# Reading a minibinder interface on a HicB family antitoxin

A tryptophan on a β-strand is the landmark of this site on a bacterial HicB family antitoxin, the partner of a toxin in a toxin–antitoxin system. Leucines and serines neighbour its broad ring, while a nearby loop and helix carry acidic side chains.

Target sequence: MNLADKYTYQTAWSEEDGEFVATVLEFPSLSWLDTTAATAEAELRSVVEETLEDMQRNNERIPEPFGQRSFSGKFNLRIPQSLHRDLTIEAEREGVSLNTLIVQKLASA

Starting binder sequence: SEFLREAVRLLAAMGGLGEEQGARFREMMQEIVKSADRSELLRMYRELNELHAEAEDPLERKIIRAMMRIVRAALKQ

All structures and outcomes here are computed, so every verdict on binding rests on a prediction about the interface rather than a measurement.

The 77-residue binder meets the target with helices 3 and 4. On helix 3, Tyr45 and Asn49 hydrogen-bond to target Ser31. On helix 4, Arg61, Arg65 and Arg69 pair with target Glu16, Asp17 and Glu19 respectively, and binder Arg72, Leu75 and Lys76 rest against target Trp32. Each candidate makes substitutions in the running best, which is initially this starting binder.

## Candidate 1: Leu42Ile + Arg65Ile

With Leu42Ile + Arg65Ile, the modelled interface deteriorates. On helix 3, Ile42 keeps the leucine's contact with target Glu50 and adds target Val47. On helix 4, Ile65 still lies against target Asp17 and Leu33, but it cannot form arginine's salt bridge to the aspartate. Placing a hydrocarbon beside that acid may be costly, although the effects of the two substitutions cannot be separated.

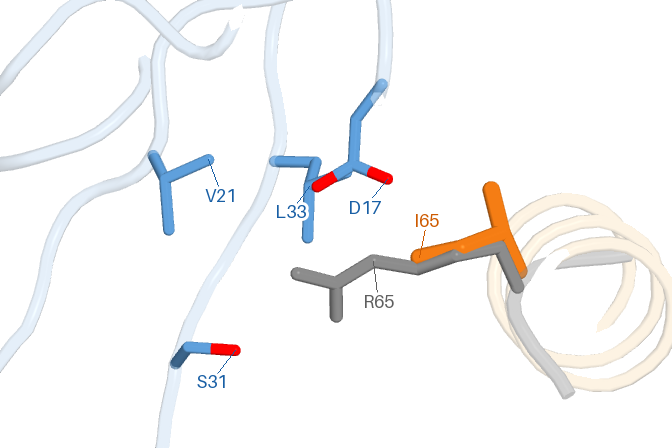
Arg65Ile is shown near target Asp17, Ser31 and Leu33, with the old side chain gray, the new one orange and target residues blue. The close-ups each come from a single predicted structure, whose polar contacts are dashed; only those that persist from model to model count as bonds in the text.

## Candidate 2: Asn49His + Lys76Tyr

Asn49His + Lys76Tyr is predicted to be severely damaging, and the binder can no longer be placed reliably. In the running best, Asn49 hydrogen-bonds to the backbone and side chain of target Ser31, while Lys76 touches target Trp32 and pairs with target Asp34. The new rings may fit poorly, but their contacts are unknown.

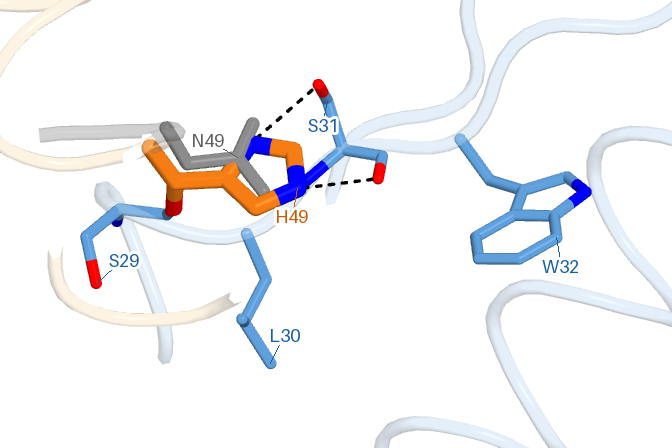
Asn49His is shown with target Ser29, Leu30, Ser31 and Trp32.

## Candidate 3: Glu50Phe + Arg65Gly + Arg69Gln

Glu50Phe + Arg65Gly + Arg69Gln underperforms in silico. Phe50 on helix 3 touches target Ser29, as the glutamate does. Gly65 and Gln69, however, make no lasting contact, giving up the salt bridges to target Asp17 and Glu19. This disengagement of helix 4 is a plausible cause, and glycine also tends to destabilize helices.

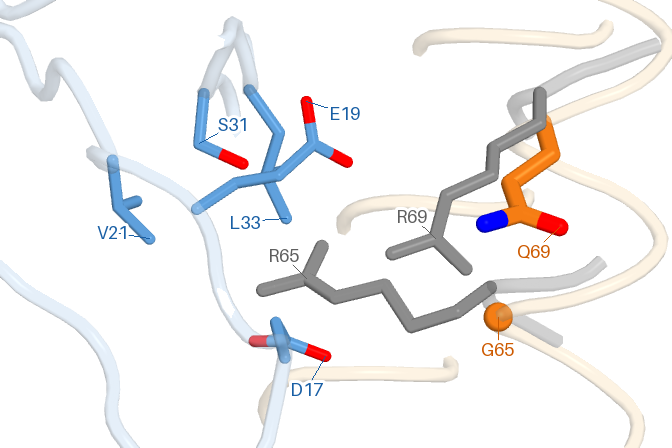
Arg65Gly + Arg69Gln is shown with target Asp17, Glu19 and Leu33.

## Candidate 4: Asp37Ser + Leu42Lys + Arg65Ile

The binder carrying Asp37Ser + Leu42Lys + Arg65Ile is predicted to bind more weakly. Loop position 37 has no persistent target contact in either form. Lys42 gains a salt bridge to target Glu50, but the binder moves and its Arg38 loses that same partner, so one ion pair merely replaces another. Ile65 again lacks the charge to pair with target Asp17.

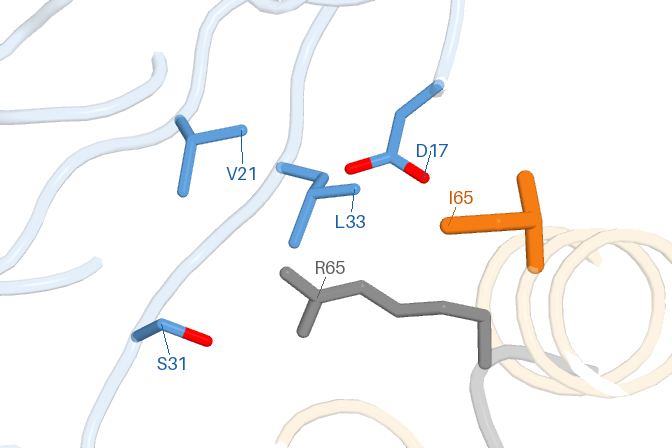
Arg65Ile is shown with target Asp17, Val21, Ser31 and Leu33.

## Candidate 5: Arg65Met + Arg69Tyr

Arg65Met + Arg69Tyr is predicted to impair binding. Met65 retains contact with target Leu33 but lets go of target Asp17. Tyr69 hydrogen-bonds to target Glu19 in place of a salt bridge and loses the bond to the backbone of target Asp17. Neutral side chains seem to serve this acidic patch less well than the pair of arginines.

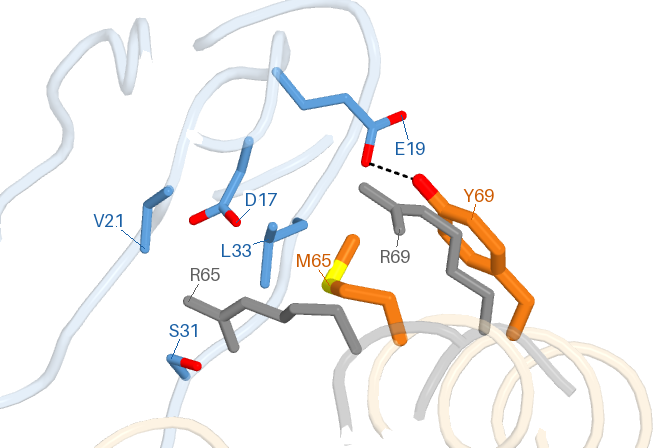
Arg65Met + Arg69Tyr is shown with target Asp17, Glu19 and Leu33.

## Candidate 6: Arg38Lys + Tyr45Phe + Met68Lys

With Arg38Lys + Tyr45Phe + Met68Lys, the modelled interface improves, and this candidate becomes the running best. Lacking tyrosine's hydroxyl, Phe45 gives up the hydrogen bond to the backbone of target Ser31 and settles among target Leu30, Trp32 and Val47. On helix 4, Lys68 hydrogen-bonds to that serine, which the methionine only grazes. Lys38 on helix 3 stays against target Glu50 without a salt bridge.

The binder also repositions, bringing Leu42 against target Thr51 and Asp54 and breaking the bridge from Arg65 to target Asp17. Better burial of the nonpolar ring may outweigh the losses, but no substitution is tested alone.

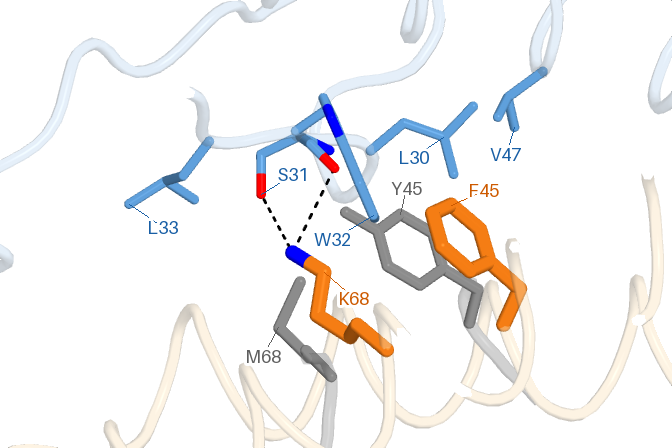
Tyr45Phe + Met68Lys is shown with target Leu30, Ser31, Trp32 and Val47.

## Candidate 7: Asn49Thr + Lys68Met

Asn49Thr + Lys68Met outperforms the running best in silico and takes its place. Thr49 fits against target Ser29, Leu30 and Ser31, and the restored Met68 now lies on target Trp32. Both positions surrender their hydrogen bonds to target Ser31, which suggests that close packing can serve better here than polar bonding. Elsewhere, binder Arg46 and Glu50 gain contacts with target Ser29, and Arg65 regains its bridge to target Asp17. The substitutions carried forward are Arg38Lys + Tyr45Phe + Asn49Thr.

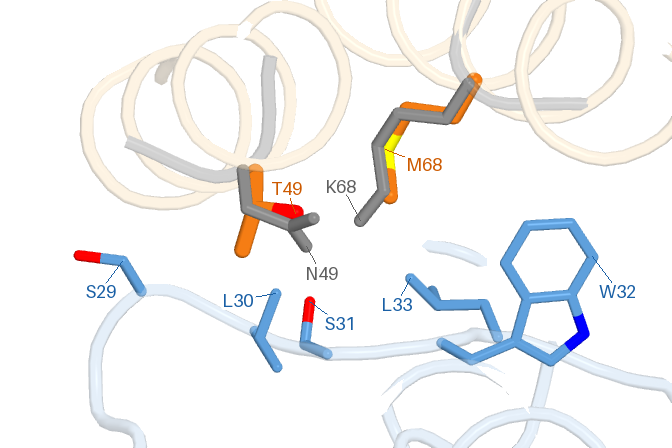
Asn49Thr + Lys68Met is shown with target Ser29, Leu30, Ser31 and Trp32.

## Candidate 8: Phe3Tyr + Leu51Ala

Phe3Tyr + Leu51Ala is predicted to be tolerated, with no clear gain, and is not kept. Neither position 3 on helix 1 nor position 51 on helix 3 makes sustained target contact before or after, consistent with the unchanged outcome.

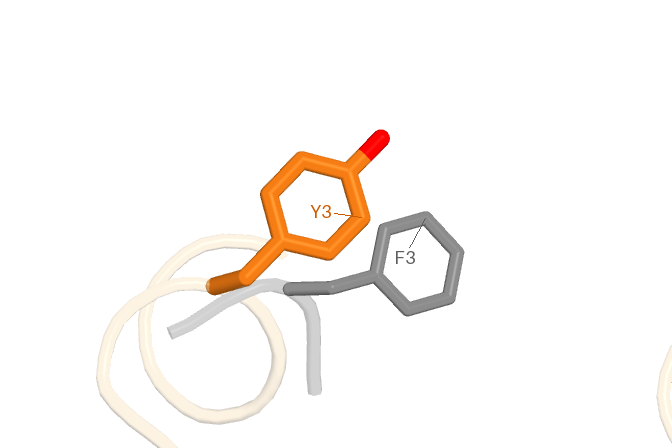
Phe3Tyr is shown with no target residue near enough to draw.

## Candidate 9: Leu17Pro + Ala53Gln

Leu17Pro + Ala53Gln leaves predicted binding about the same, so the running best stands. Binder loop position 17 remains out of contact, while Gln53 on helix 3 adds a hydrogen bond to the backbone of target Pro28. Meanwhile, Arg65 trades its bridge to target Asp17 for contacts with target Trp32 and Leu33, and Arg69 loses its bond to that leucine's backbone. The gains and losses may cancel.

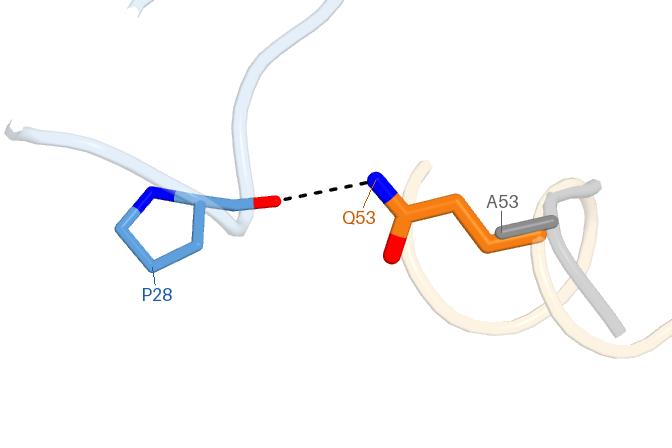
Ala53Gln is shown with target Pro28.

## Candidate 10: Phe45Tyr + Thr49Gln + Arg61Lys

Phe45Tyr + Thr49Gln + Arg61Lys is predicted to impair binding greatly, and no dependable bound arrangement emerges. The substitutions add a hydroxyl beside target Leu30 and Val47, lengthen the side chain facing target Ser31, and alter the charged group paired with target Glu16 and Asp17. Any of these could contribute.

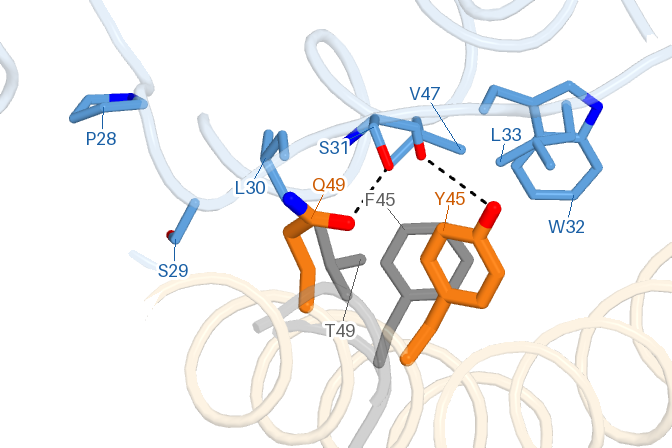
Phe45Tyr + Thr49Gln is shown with target Ser29, Leu30, Ser31, Trp32 and Val47.

## Candidate 11: Phe45Tyr + Thr49Asn

The modelled interface deteriorates sharply with Phe45Tyr + Thr49Asn. Both restored residues hydrogen-bond to target Ser31 again, but the ring leaves target Leu30 and Val47. The binder shifts, pulling Leu42 away from target Thr51 and Asp54. These polar groups may favor a less well-packed arrangement.

This candidate differs from the start only by Arg38Lys, so it isolates the joint value of Phe45 and Thr49, though not the share of each.

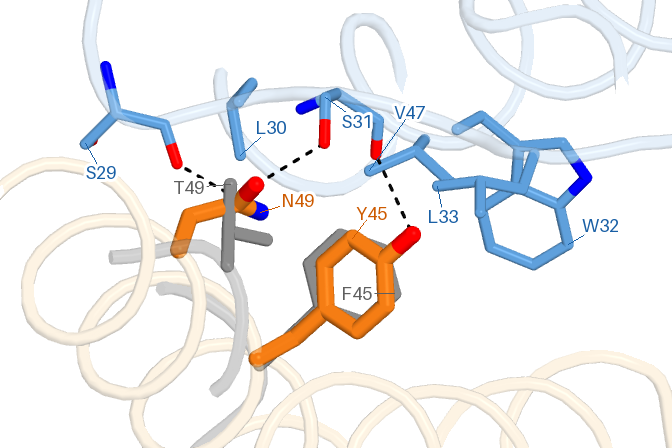
Phe45Tyr + Thr49Asn is shown with target Leu30, Ser31, Trp32 and Val47.

## Candidate 12: Arg61Ile + Arg69His + Arg72Lys

Arg61Ile + Arg69His + Arg72Lys underperforms in silico by a wide margin. Ile61 loses the salt bridges to target Glu16 and Asp17, and His69 disengages from target Glu19, Trp32 and Leu33. Lys72 touches target Trp32 and bonds to the backbone of target Leu33, but lacks arginine's links to target Glu43, Ser46 and Glu50. The widespread loss of charge pairing probably explains the decline. Even lysine, which keeps the charge, does not reproduce arginine's contacts here.

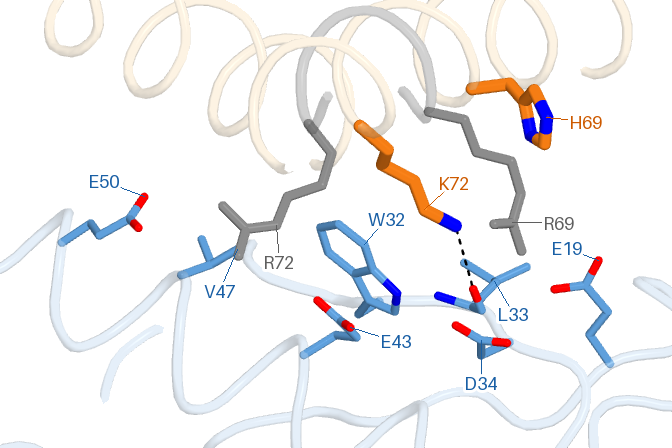
Arg69His + Arg72Lys is shown with target Glu19, Trp32, Glu43 and Glu50.

## Candidate 13: Arg46Phe + His52Arg + Glu56Thr

Arg46Phe + His52Arg + Glu56Thr performs about as well as the running best in silico and is not adopted. On helix 3, Phe46 keeps contact with target Leu30 and exchanges target Ser29 for target Phe27 and Thr51. Arg52 replaces a hydrogen bond to target Asp17 with a salt bridge and stays against target Leu33. Loop position 56 only brushes target Glu16 either way. Reduced packing by binder Thr49 may offset any benefit.

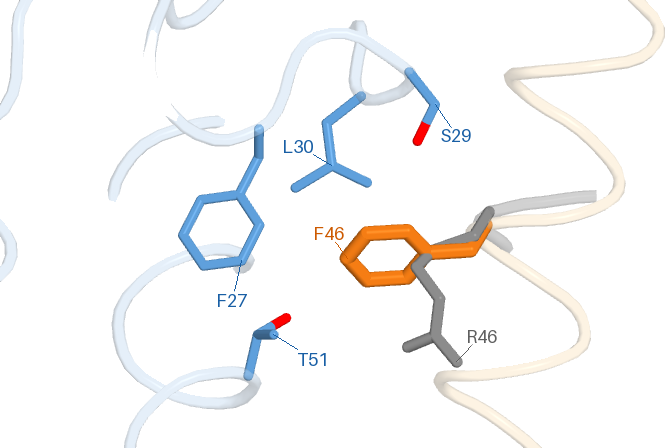
Arg46Phe is shown with target Phe27, Ser29, Leu30 and Thr51.

## Candidate 14: His52Leu + Leu75Arg

His52Leu + Leu75Arg is predicted to be damaging. On helix 4, Arg75 turns a glancing contact with target Glu50 into a salt bridge. Leu52, however, cannot hydrogen-bond to target Asp17 and scarcely reaches target Leu33, while binder Phe45 and Arg46 lose contact with target Leu30. The new ion pair apparently does not compensate for looser packing along helix 3.

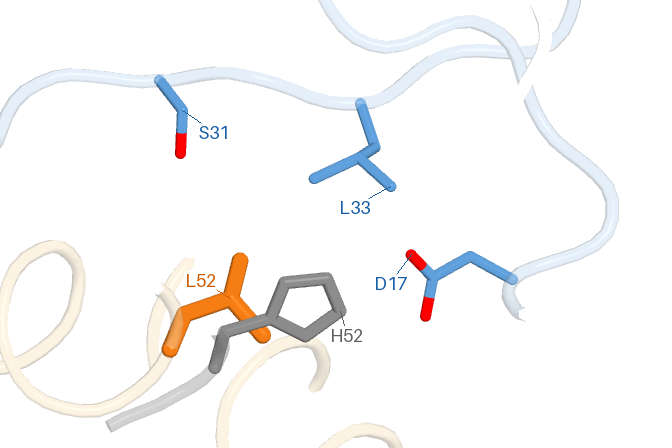
His52Leu is shown with target Asp17, Ser31 and Leu33.

## Candidate 15: Thr49Trp + Arg61Glu + Arg72Gln

With Thr49Trp + Arg61Glu + Arg72Gln, the binder is predicted to bind far more weakly, and its position becomes uncertain. Judging from the running best, tryptophan could crowd target Ser29 through Ser31, and Glu61 could repel target Glu16 and Asp17. Gln72 would also lack the charge that complements target Glu43 and Glu50.

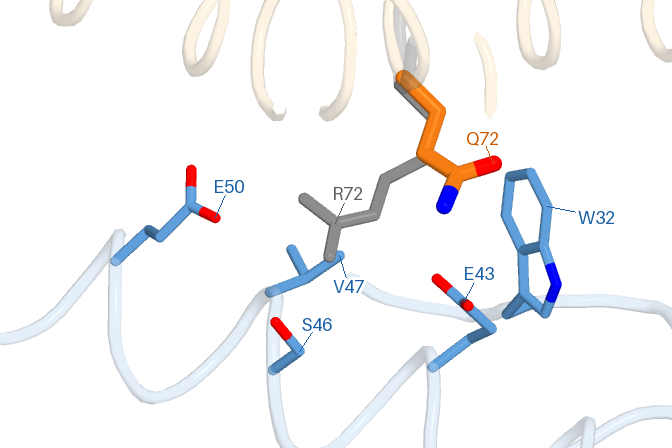
Arg72Gln is overlaid on the earlier design's pose, with target Trp32, Glu43, Ser46, Val47 and Glu50.

## Candidate 16: Leu42Lys + Arg46Glu

Leu42Lys + Arg46Glu is predicted to be highly damaging and yields no trustworthy model of the complex. In the running best, Leu42 nestles against target Glu50, Thr51 and Asp54, and Arg46 lies along target Ser29 and Leu30. Losing leucine's shape or adding an acid near an acidic surface might be responsible, but there are no reliable new contacts to confirm either.

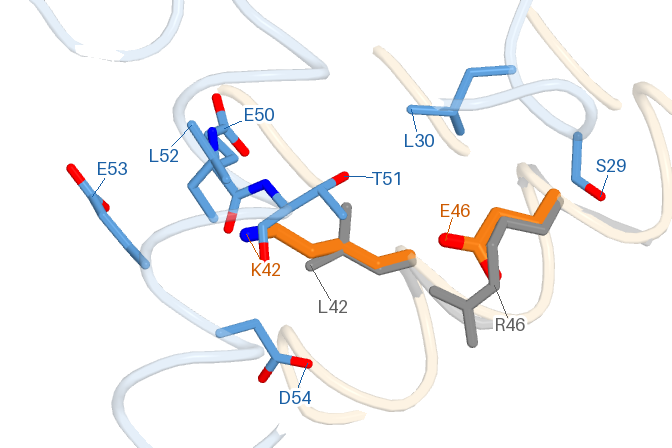
Leu42Lys + Arg46Glu is overlaid on the earlier design's pose, with target Ser29, Leu30, Glu50, Thr51 and Asp54.

## What this target wants from a binder

The overall best is candidate 7, which carries Arg38Lys + Tyr45Phe + Asn49Thr and is predicted to bind far more tightly than the start, with a confidently modelled interface.

Final binder sequence: SEFLREAVRLLAAMGGLGEEQGARFREMMQEIVKSADKSELLRMFRELTELHAEAEDPLERKIIRAMMRIVRAALKQ

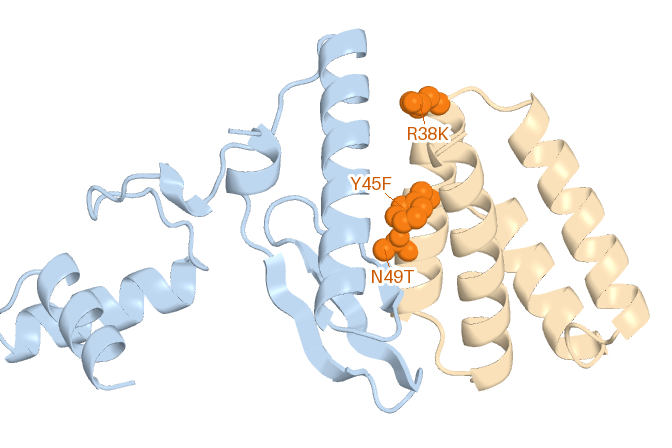
The final complex shows the target in pale blue and the binder in pale orange, with side chains that differ from the start as orange spheres.

On binder helix 3, the predictions favor close packing: a nonpolar ring at 45 against target Leu30, Trp32 and Val47, together with a compact threonine at 49 beside target Ser29 through Ser31. This pair has the most direct support. Flanking it, Leu42 fits the target helix and His52 offers a hydrogen bond to target Asp17.

On helix 4, they favor Met68 against target Trp32, amid arginines that complement the target's acids. Arg61, Arg65 and Arg69 face target Glu16, Asp17 and Glu19, while Arg72 reaches target Glu43 and Glu50. Binder positions 46 and 53 appear more permissive, as do the noncontacting positions 3, 17 and 51.

The predictions argue against restoring tyrosine and asparagine at 45 and 49, despite their hydrogen bonds. With less certainty about individual causes, since the substitutions come in groups, they also disfavor larger side chains at 49, removing the helix 4 arginines, and adding a salt bridge at the expense of existing packing.